The target is a DUF6455 domain-containing protein from Paracoccaceae: MMERFLRMFRLSRDLHEINALSDAELADMGVTRTEALQLVALPDEVPARVAEMARLFGLSMAELMADRRVWHEVLGRCNGCTDPGTCHRFMAREEPGASVDTATLTFCPNRATFDELAQGVRG

The starting design is a 64-residue minibinder: MRKREKESLQTALEIAKNKDSDPKVKKRALRFARFFLKIHSVFREGFSDSVDELADEFQEILNQ

Modelled complex:
């Protein structure tokens, strides 16, 4: 409960901060205003979860982040996931080094995107 | 970090550490740098050394 309250206060300050920045200043940072709003709202665990899932498809963070539009979409999909508990339980599996058939990762809203990126890297 | 983005942050940091900068301009440069580093921290989990170096420089400026 206290953690949710503090997160709401930090988000409120972040939104005020974004409002004080011009569109030109945000563009100089490499983001649109919409992208900035999304980034400040992300829970800290979302980028880490994306990185862990992407590794299962053979993607490095550099490969994953090469297209910033796709990167923001991947973050947004993971943040909007309706079943993060299944993802968490999968990551806690007893044999984390075992080979994973990525076709079985149906709980992940980014599965198709990771597949496409992995094919593009190898193509 | 793209070259243009890195140059923008470096410019803001130079303005912020310059004693002769107008206080209003310095304040805006610090706001820019702080937010830049905040939103690019997601990319730091992607192991960008450029972000770490500029974050250290920002911290040095805050410590004066």
């Amino acid at each position: 409960m206290m953690e949710r309250f503090l997160r709401m206060f930090r988000l409120s300050r972040d939104l005020h901060e974004i409002n004080a920045l011009s569109d030109a200043e945000l563009a100089d940072m490499g983001v649109t205003r919409t992208e900035a709003l999304q980034l400040v709202a992300l829970p800290d665990e979302v980028p880490a979860r994306v990185a862990e899932m992407a590794r299962l498809f053979g993607l490095s963070m550099a490969e994953l982040m090469a297209d910033r539009r796709v990167w923001h979409e991947v973050l947004g999909r993971c943040n909007g996931c309706t079943d993060p508990g299944t993802c968490h339980r999968f990551m806690a599996r007893e044999e984390p080094g075992a080979s994973v058939d990525t076709a079985t990762l149906t709980f992940c809203p980014n599965r198709a995107t990771f597949d496409e990126l992995a094919q593009g890297v190898r193509g | 970090m793209r070259k243009r983005e890195k140059e923008s942050l470096q410019t803001a940091l130079e303005i912020a550490k310059n004693k002769d900068s107008d206080p209003k301009v310095k304040k805006r440069a610090l706001r820019f740098a702080r937010f830049f580093l905040k939103i690019h921290s997601v990319f730091r989990e992607g192991f960008s050394d450029s972000v770490d170096e500029l974050a250290d420089e920002f911290q040095e400026i805050l410590n004066q």

The site is mostly helical. Target I18, L21, M29, V31, A36, L39 and V40 offer a hydrophobic surface, accompanied by the acidic D14, E17, E25 and D28, while M65, R68 and W71 form a further patch. The binder lays its second helix across the site, meeting nonpolar groups with phenylalanines and an isoleucine, and acids with arginines and a lysine. Its first helix reaches target M29, G30 and R68. All structures and outcomes here are computed predictions, not assay results.

Step 1 is F36Y+I39M, in the second helix, where binder F36 rests on target M29 and binder I39 on target V31 and L39. Predicted binding worsens sharply, and no reliable bound structure emerges. An added hydroxyl or a longer, more flexible chain may suit this nonpolar surface poorly. The starting design is kept.

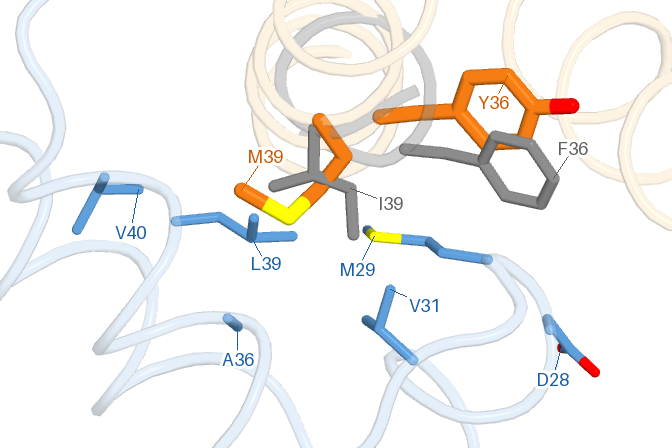
Binder F36Y+I39M near target M29, V31 and L39, with old side chains gray, new ones orange and target residues blue. In every panel, a dashed line is a polar contact in that particular model; the discussion ignores those that don't recur across predictions.

Step 2 is R28A+E45L. Binder R28 forms a salt bridge with target E25, while binder E45, in a loop, grazes target M61. Carrying both edits, the binder is greatly impaired in predicted binding and cannot be placed with confidence. Alanine cannot pair with an acid, which may contribute. Both edits are dropped.

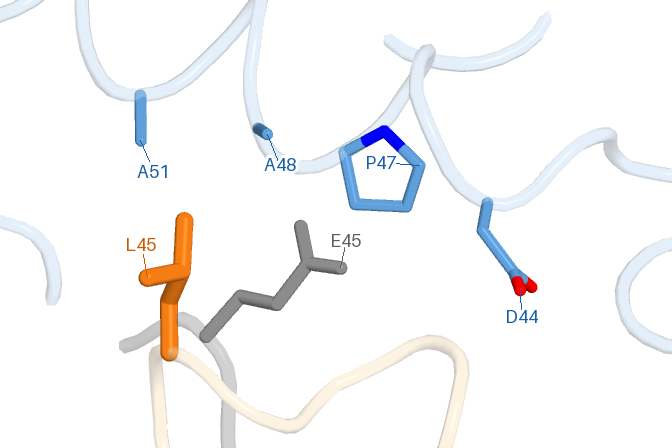
Binder E45L with target D44, P47, A48 and A51.

Step 3 is E5V+F36L. Binder E5, in the first helix, lies against target M29 and G30 and pairs with target R68; binder F36 meets the same methionine. Once edited, the design is expected to bind far more weakly, in an uncertain position, and is discarded. Disturbing two neighbours of target M29 at once may be costly.

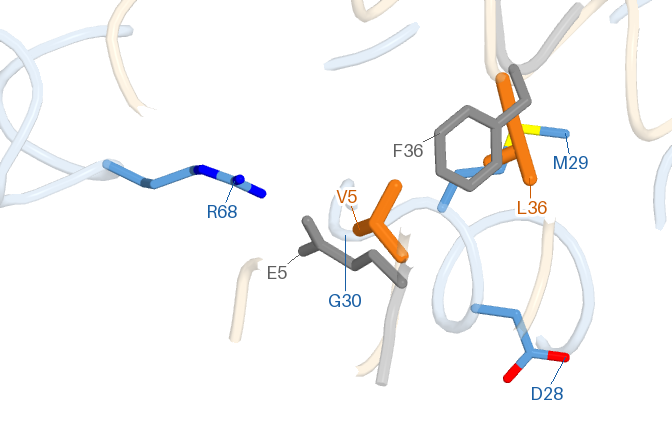
Binder E5V+F36L, laid onto the earlier pose, near target M29, G30 and R68.

Step 4 is S8M+F43I. Binder S8, in the first helix, only brushes target D28, whereas binder F43, ending the second, leans on target M65 and W71. With these edits, the target is predicted to be engaged far worse than by the best design so far. No dependable contacts are available to explain why, and neither edit is kept.

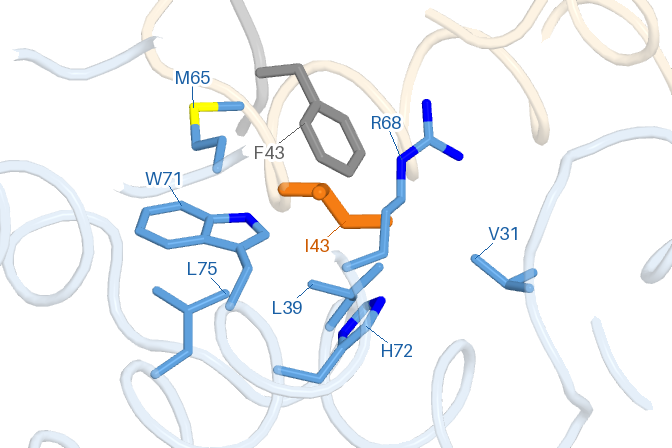
Binder F43I, laid onto the earlier pose, near target L39, M65 and W71.

Step 5, E5L+E45D, replaces the binder's partner for target R68 and shortens the loop residue beside target M61. In the prediction, this binder greatly underperforms the starting design and finds no convincing placement. Leucine's lack of charge is a plausible cause, but its effect cannot be separated from that of E45D.

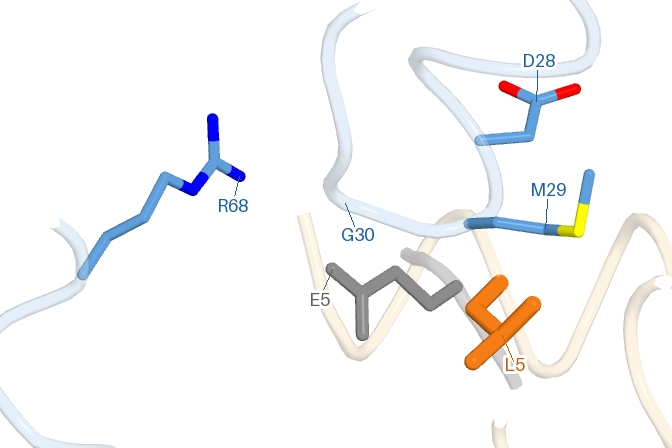
Binder E5L beside target M29, G30 and R68.

Step 6, E5D+F43S, shortens the acid facing target R68 and removes the ring against target M65 and W71. The pair strongly reduces predicted affinity, leaves the complex poorly defined and is rejected. Aspartate keeps the charge but has less reach and favors helices less, and serine offers little nonpolar surface; either could matter.

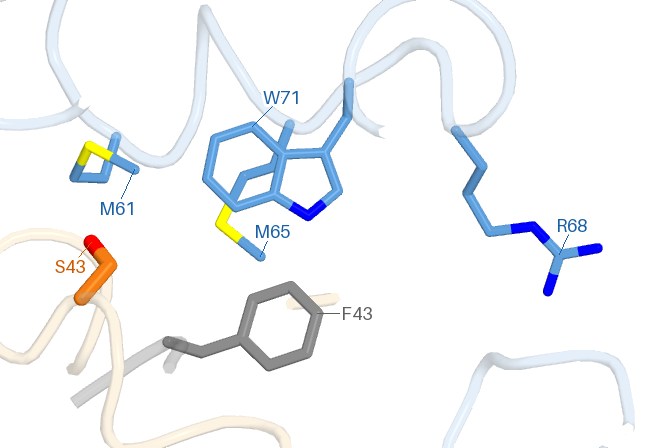
Binder F43S among target M61, M65, R68 and W71.

Step 7 is R2L+E5K. Binder R2 lies against target R68 despite their like charges, and binder E5 pairs with that same arginine. Computed binding worsens greatly, with no trustworthy arrangement, so the starting design stands. The edits may simply move the repulsion from one position to another while sacrificing a salt bridge.

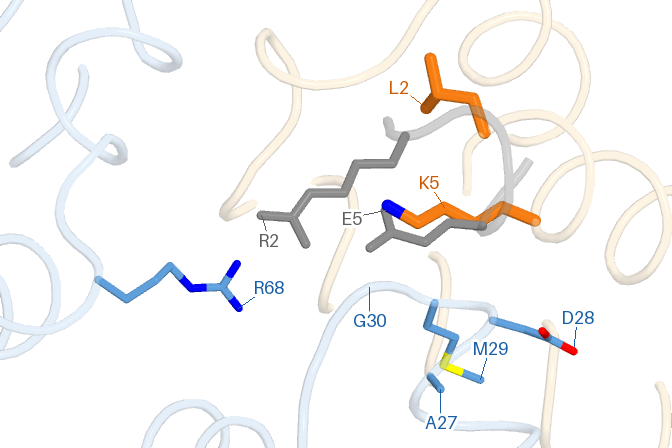
Binder R2L+E5K near target D28, M29, G30 and R68.

Step 8 is E5D+E45L, changing the binder glutamates that pair with target R68 and skim target M61, respectively. The resulting binder is severely impaired in modelled binding, its position is unresolved, and it is set aside. If E5D is responsible, charge alone is not enough there, but E45L could also be at fault.

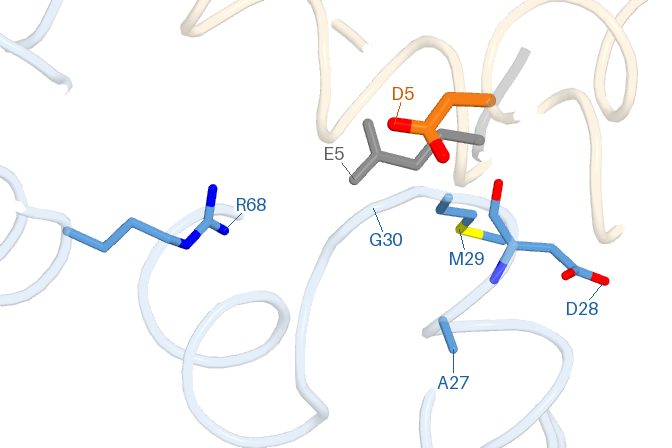
Binder E5D with target M29, G30 and R68.

Step 9 is F32P+F43V. Binder F32, midway along the second helix, covers target E25, D28 and M29, and binder F43 meets target M65 and W71. Once these edits are introduced, the binder is predicted to become much weaker, without a clear bound position. Proline lacks the backbone hydrogen a helix needs and may distort it. Neither edit survives.

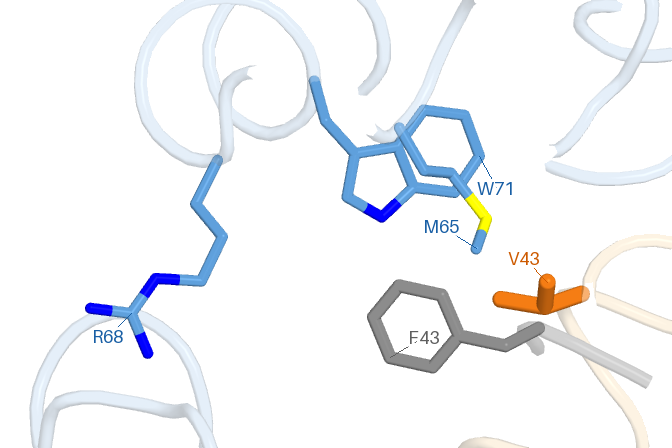
Binder F43V beside target M65, R68 and W71.

Step 10, F32L+F43M, replaces the same two rings, against target M29 and W71 respectively. With these in place, the target is expected to be engaged much worse, and the geometry is again doubtful. Both new residues are hydrophobic and comfortable in helices, which suggests that shape matters at one or both positions. The starting design remains.

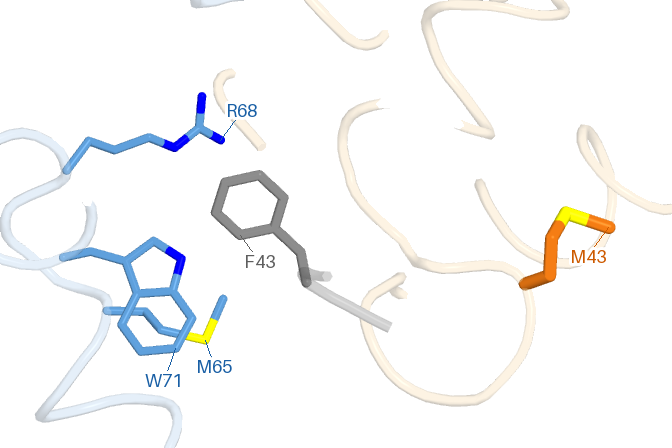
Binder F43M, laid onto the earlier pose, near target M65, R68 and W71.

Step 11 is R34M+H40K, both in the second helix. Binder R34 forms a salt bridge with target E17, and binder H40 hydrogen-bonds to the backbone of target M29. This variant falls far short of the best design so far in predicted binding and has no reliable placement. Methionine cannot make the salt bridge, and lysine may not reproduce histidine's bond.

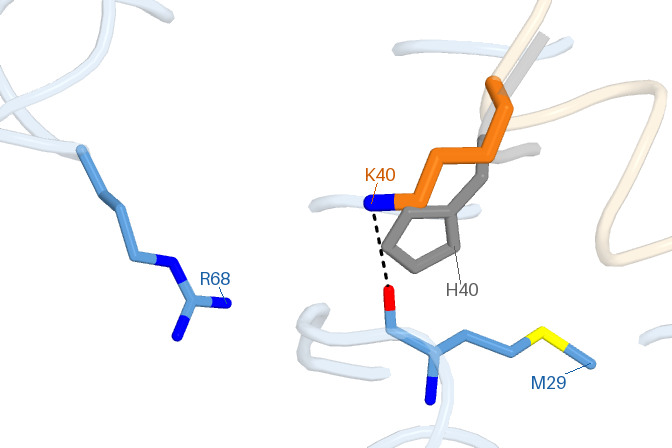
Binder H40K with target M29 and R68.

Step 12, R2E+E5K, reverses both binder charges next to target R68. The swap greatly reduces computed affinity, gives no credible complex and is dropped. An acid on the binder's terminal loop apparently cannot make up for a lysine at position 5.

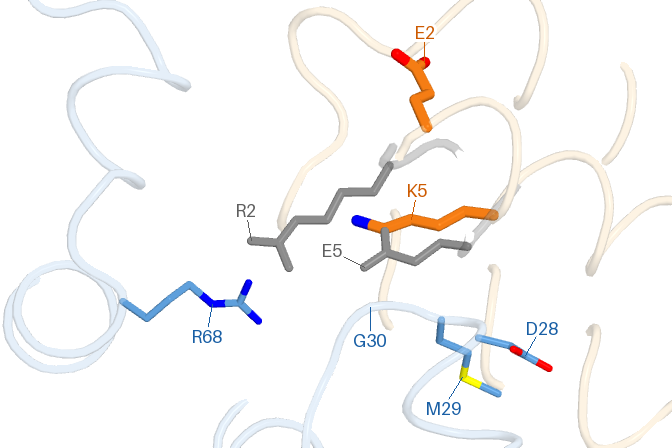
Binder R2E+E5K near target D28, M29, G30 and R68.

Step 13 is R31A+G46P. Binder R31, in the second helix, lies across target A20 and L21, while binder G46, in a loop, scarcely reaches target M61. Predicted binding deteriorates badly and the placement is uncertain, so both are discarded. Lost packing or a stiffened loop could be responsible.

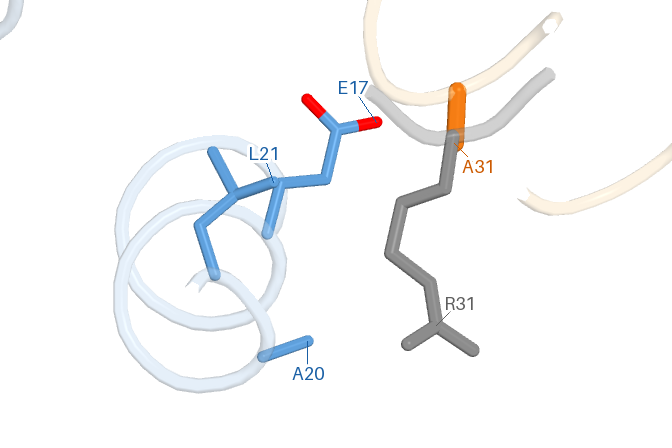
Binder R31A beside target E17, A20 and L21.

Step 14 is F35V+F43L. Binder F35, central to the second helix, contacts target E17, I18, L21, M29, A36 and V40; binder F43 rests on target M65 and W71. Carrying these edits, the binder is improved in predicted binding and becomes the best design so far.

Binder V35 retains target E17, I18, L21 and M29, while binder L43 meets target L39 and makes a backbone hydrogen bond to target W71. Elsewhere, binder S8 gains a hydrogen bond to the backbone of target D28, binder R31 a salt bridge with target E17, and binder I39 contact with target A36. Binder V42 loses target P47 and W71. Smaller hydrophobic side chains may let the helix settle more closely, although neither edit can be credited alone.

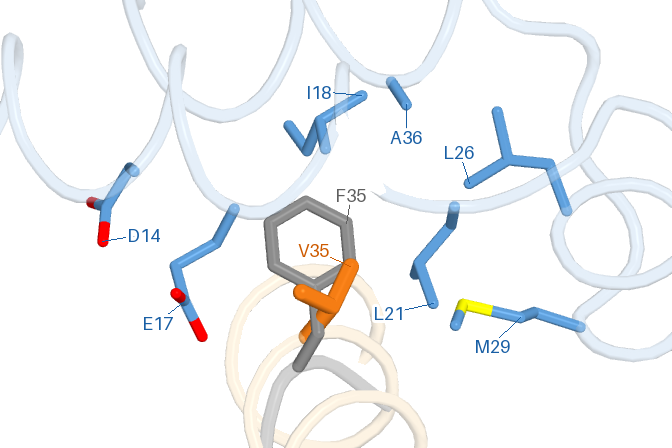
Binder F35V among target E17, I18, L21 and M29.

Step 15 applies R28K+V35R to this new design. Binder R28 pairs with target E25 and hydrogen-bonds to the backbone of target A20; binder V35 sits against target E17, I18, L21 and M29. The edited binder is predicted to be far weaker, cannot be positioned reliably and is rejected. A long, charged arginine probably suits the largely nonpolar recess poorly, and lysine may not preserve both bonds of binder R28.

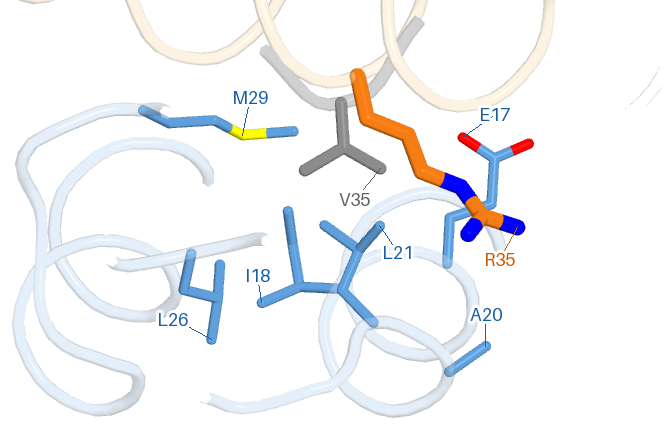
Binder V35R among target E17, I18, L21 and M29.

Step 16 is E5Q+R44A. Binder E5 still pairs with target R68, and binder R44, in the loop, leans on target M65. With these edits, the target is predicted to be engaged worse than by the best design so far. Binder Q5 keeps contact with target M29 and G30 but forms no salt bridge, and binder A44 hardly reaches target M65. Either loss could explain the decline.

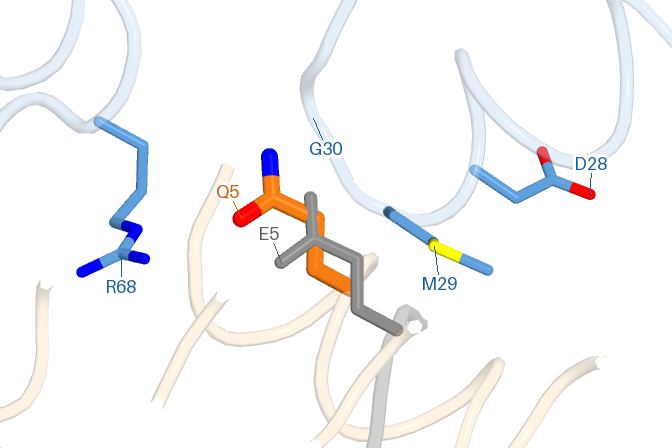
Binder E5Q beside target M29, G30 and R68.

Step 17, F32A+F36R, replaces two binder rings on target M29, the first of which also covers target E25 and D28. This binder greatly underperforms the best design so far in modelled binding, and it shifts on the target. Binder A32 only grazes target E17, while binder R36 pairs with target E25 and still meets target M29. Binder R4 gains a salt bridge to target D28, but binder E5 loses target G30 and R68. The new charge pairs seem unable to replace the aromatic packing.

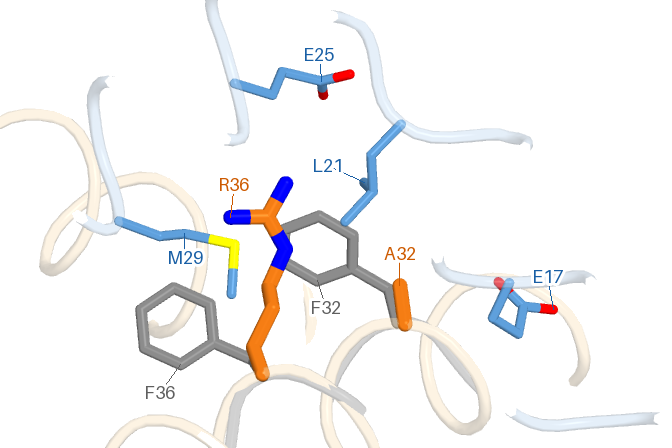
Binder F32A+F36R near target E17, E25 and M29, with the old binder laid onto the new pose.

Step 18 is E5L+E45F, replacing two binder glutamates that both pair with target R68 in the best design so far. The edits sharply reduce predicted affinity and are dropped. Binder L5 keeps only target M29, and binder F45 merely brushes target A51, R55 and M65. Binder I39 also loses target L39. The likely cost is two salt bridges surrendered for little packing.

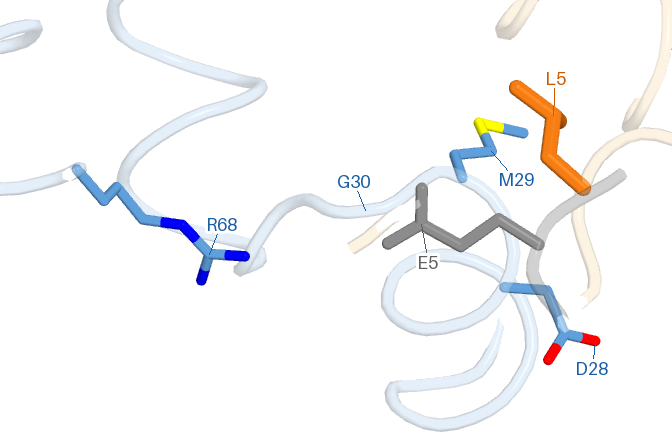
Binder E5L with target D28, M29, G30 and R68.

Step 19 is I39V+V42L, late in the second helix. Binder I39 contacts target V31, A36 and L39, and binder V42 also touches target L39. Predicted binding improves, and both edits are kept. Binder V39 retains target V31 and A36, while binder L42 keeps target L39 and takes over the backbone hydrogen bond to target W71 from binder L43. Moving bulk along the helix may improve the fit. Binder R2 also no longer brings its charge near target R68, but that happens in steps 17 and 18 too, so it does not ensure a gain.

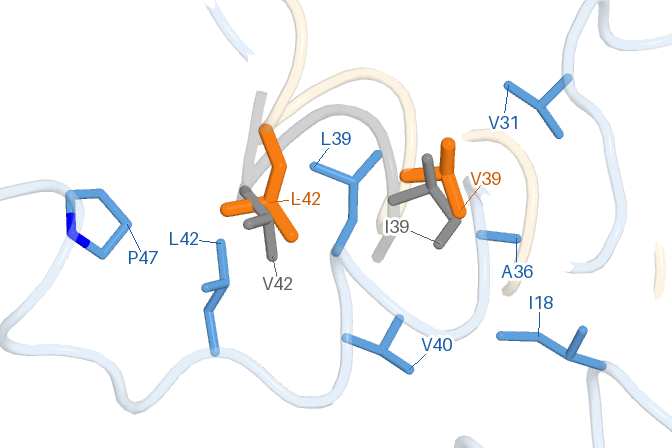
Binder I39V+V42L among target V31, A36, L39 and V40.

The best design overall carries F35V+I39V+V42L+F43L. It has a confidently modelled interface and is predicted to bind far better than the start: MRKREKESLQTALEIAKNKDSDPKVKKRALRFARVFLKVHSLLREGFSDSVDELADEFQEILNQ

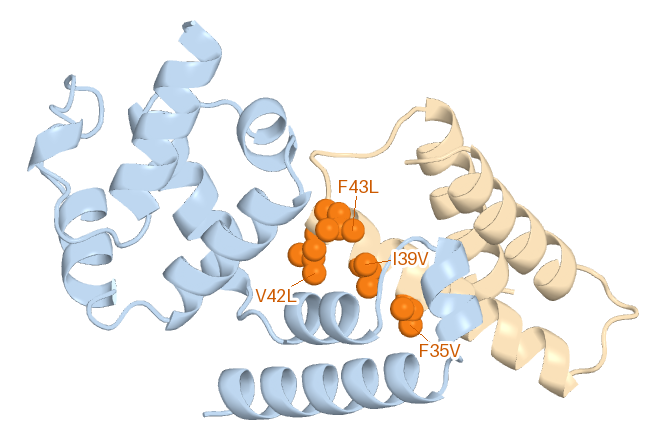
The final complex, with the target pale blue, the binder pale orange and side chains that differ from the start as orange spheres.

The predictions favor a binder helix with moderately sized aliphatic side chains: valine at 35 against target I18 and L21, valine at 39 against target V31 and A36, and leucines at 42 and 43 against target L39. Around target M29, they favor keeping binder F32 and F36 for packing and H40 for its hydrogen bond. Binder R28, R31 and R34 supply positive charge for target E25 and E17, and binder S8 bonds to the backbone of target D28. Glutamate remains preferred at binder positions 5 and 45, although the final model shows neither paired with target R68.

Because every edit is tested with a partner, these preferences are firmer for combinations than for single positions. Within that limit, the predictions argue against charged residues at binder positions 35 and 36, proline in the contact helix, removal of the rings beside target M29, and hydrophobic or oppositely charged replacements for the polar residues around the interface.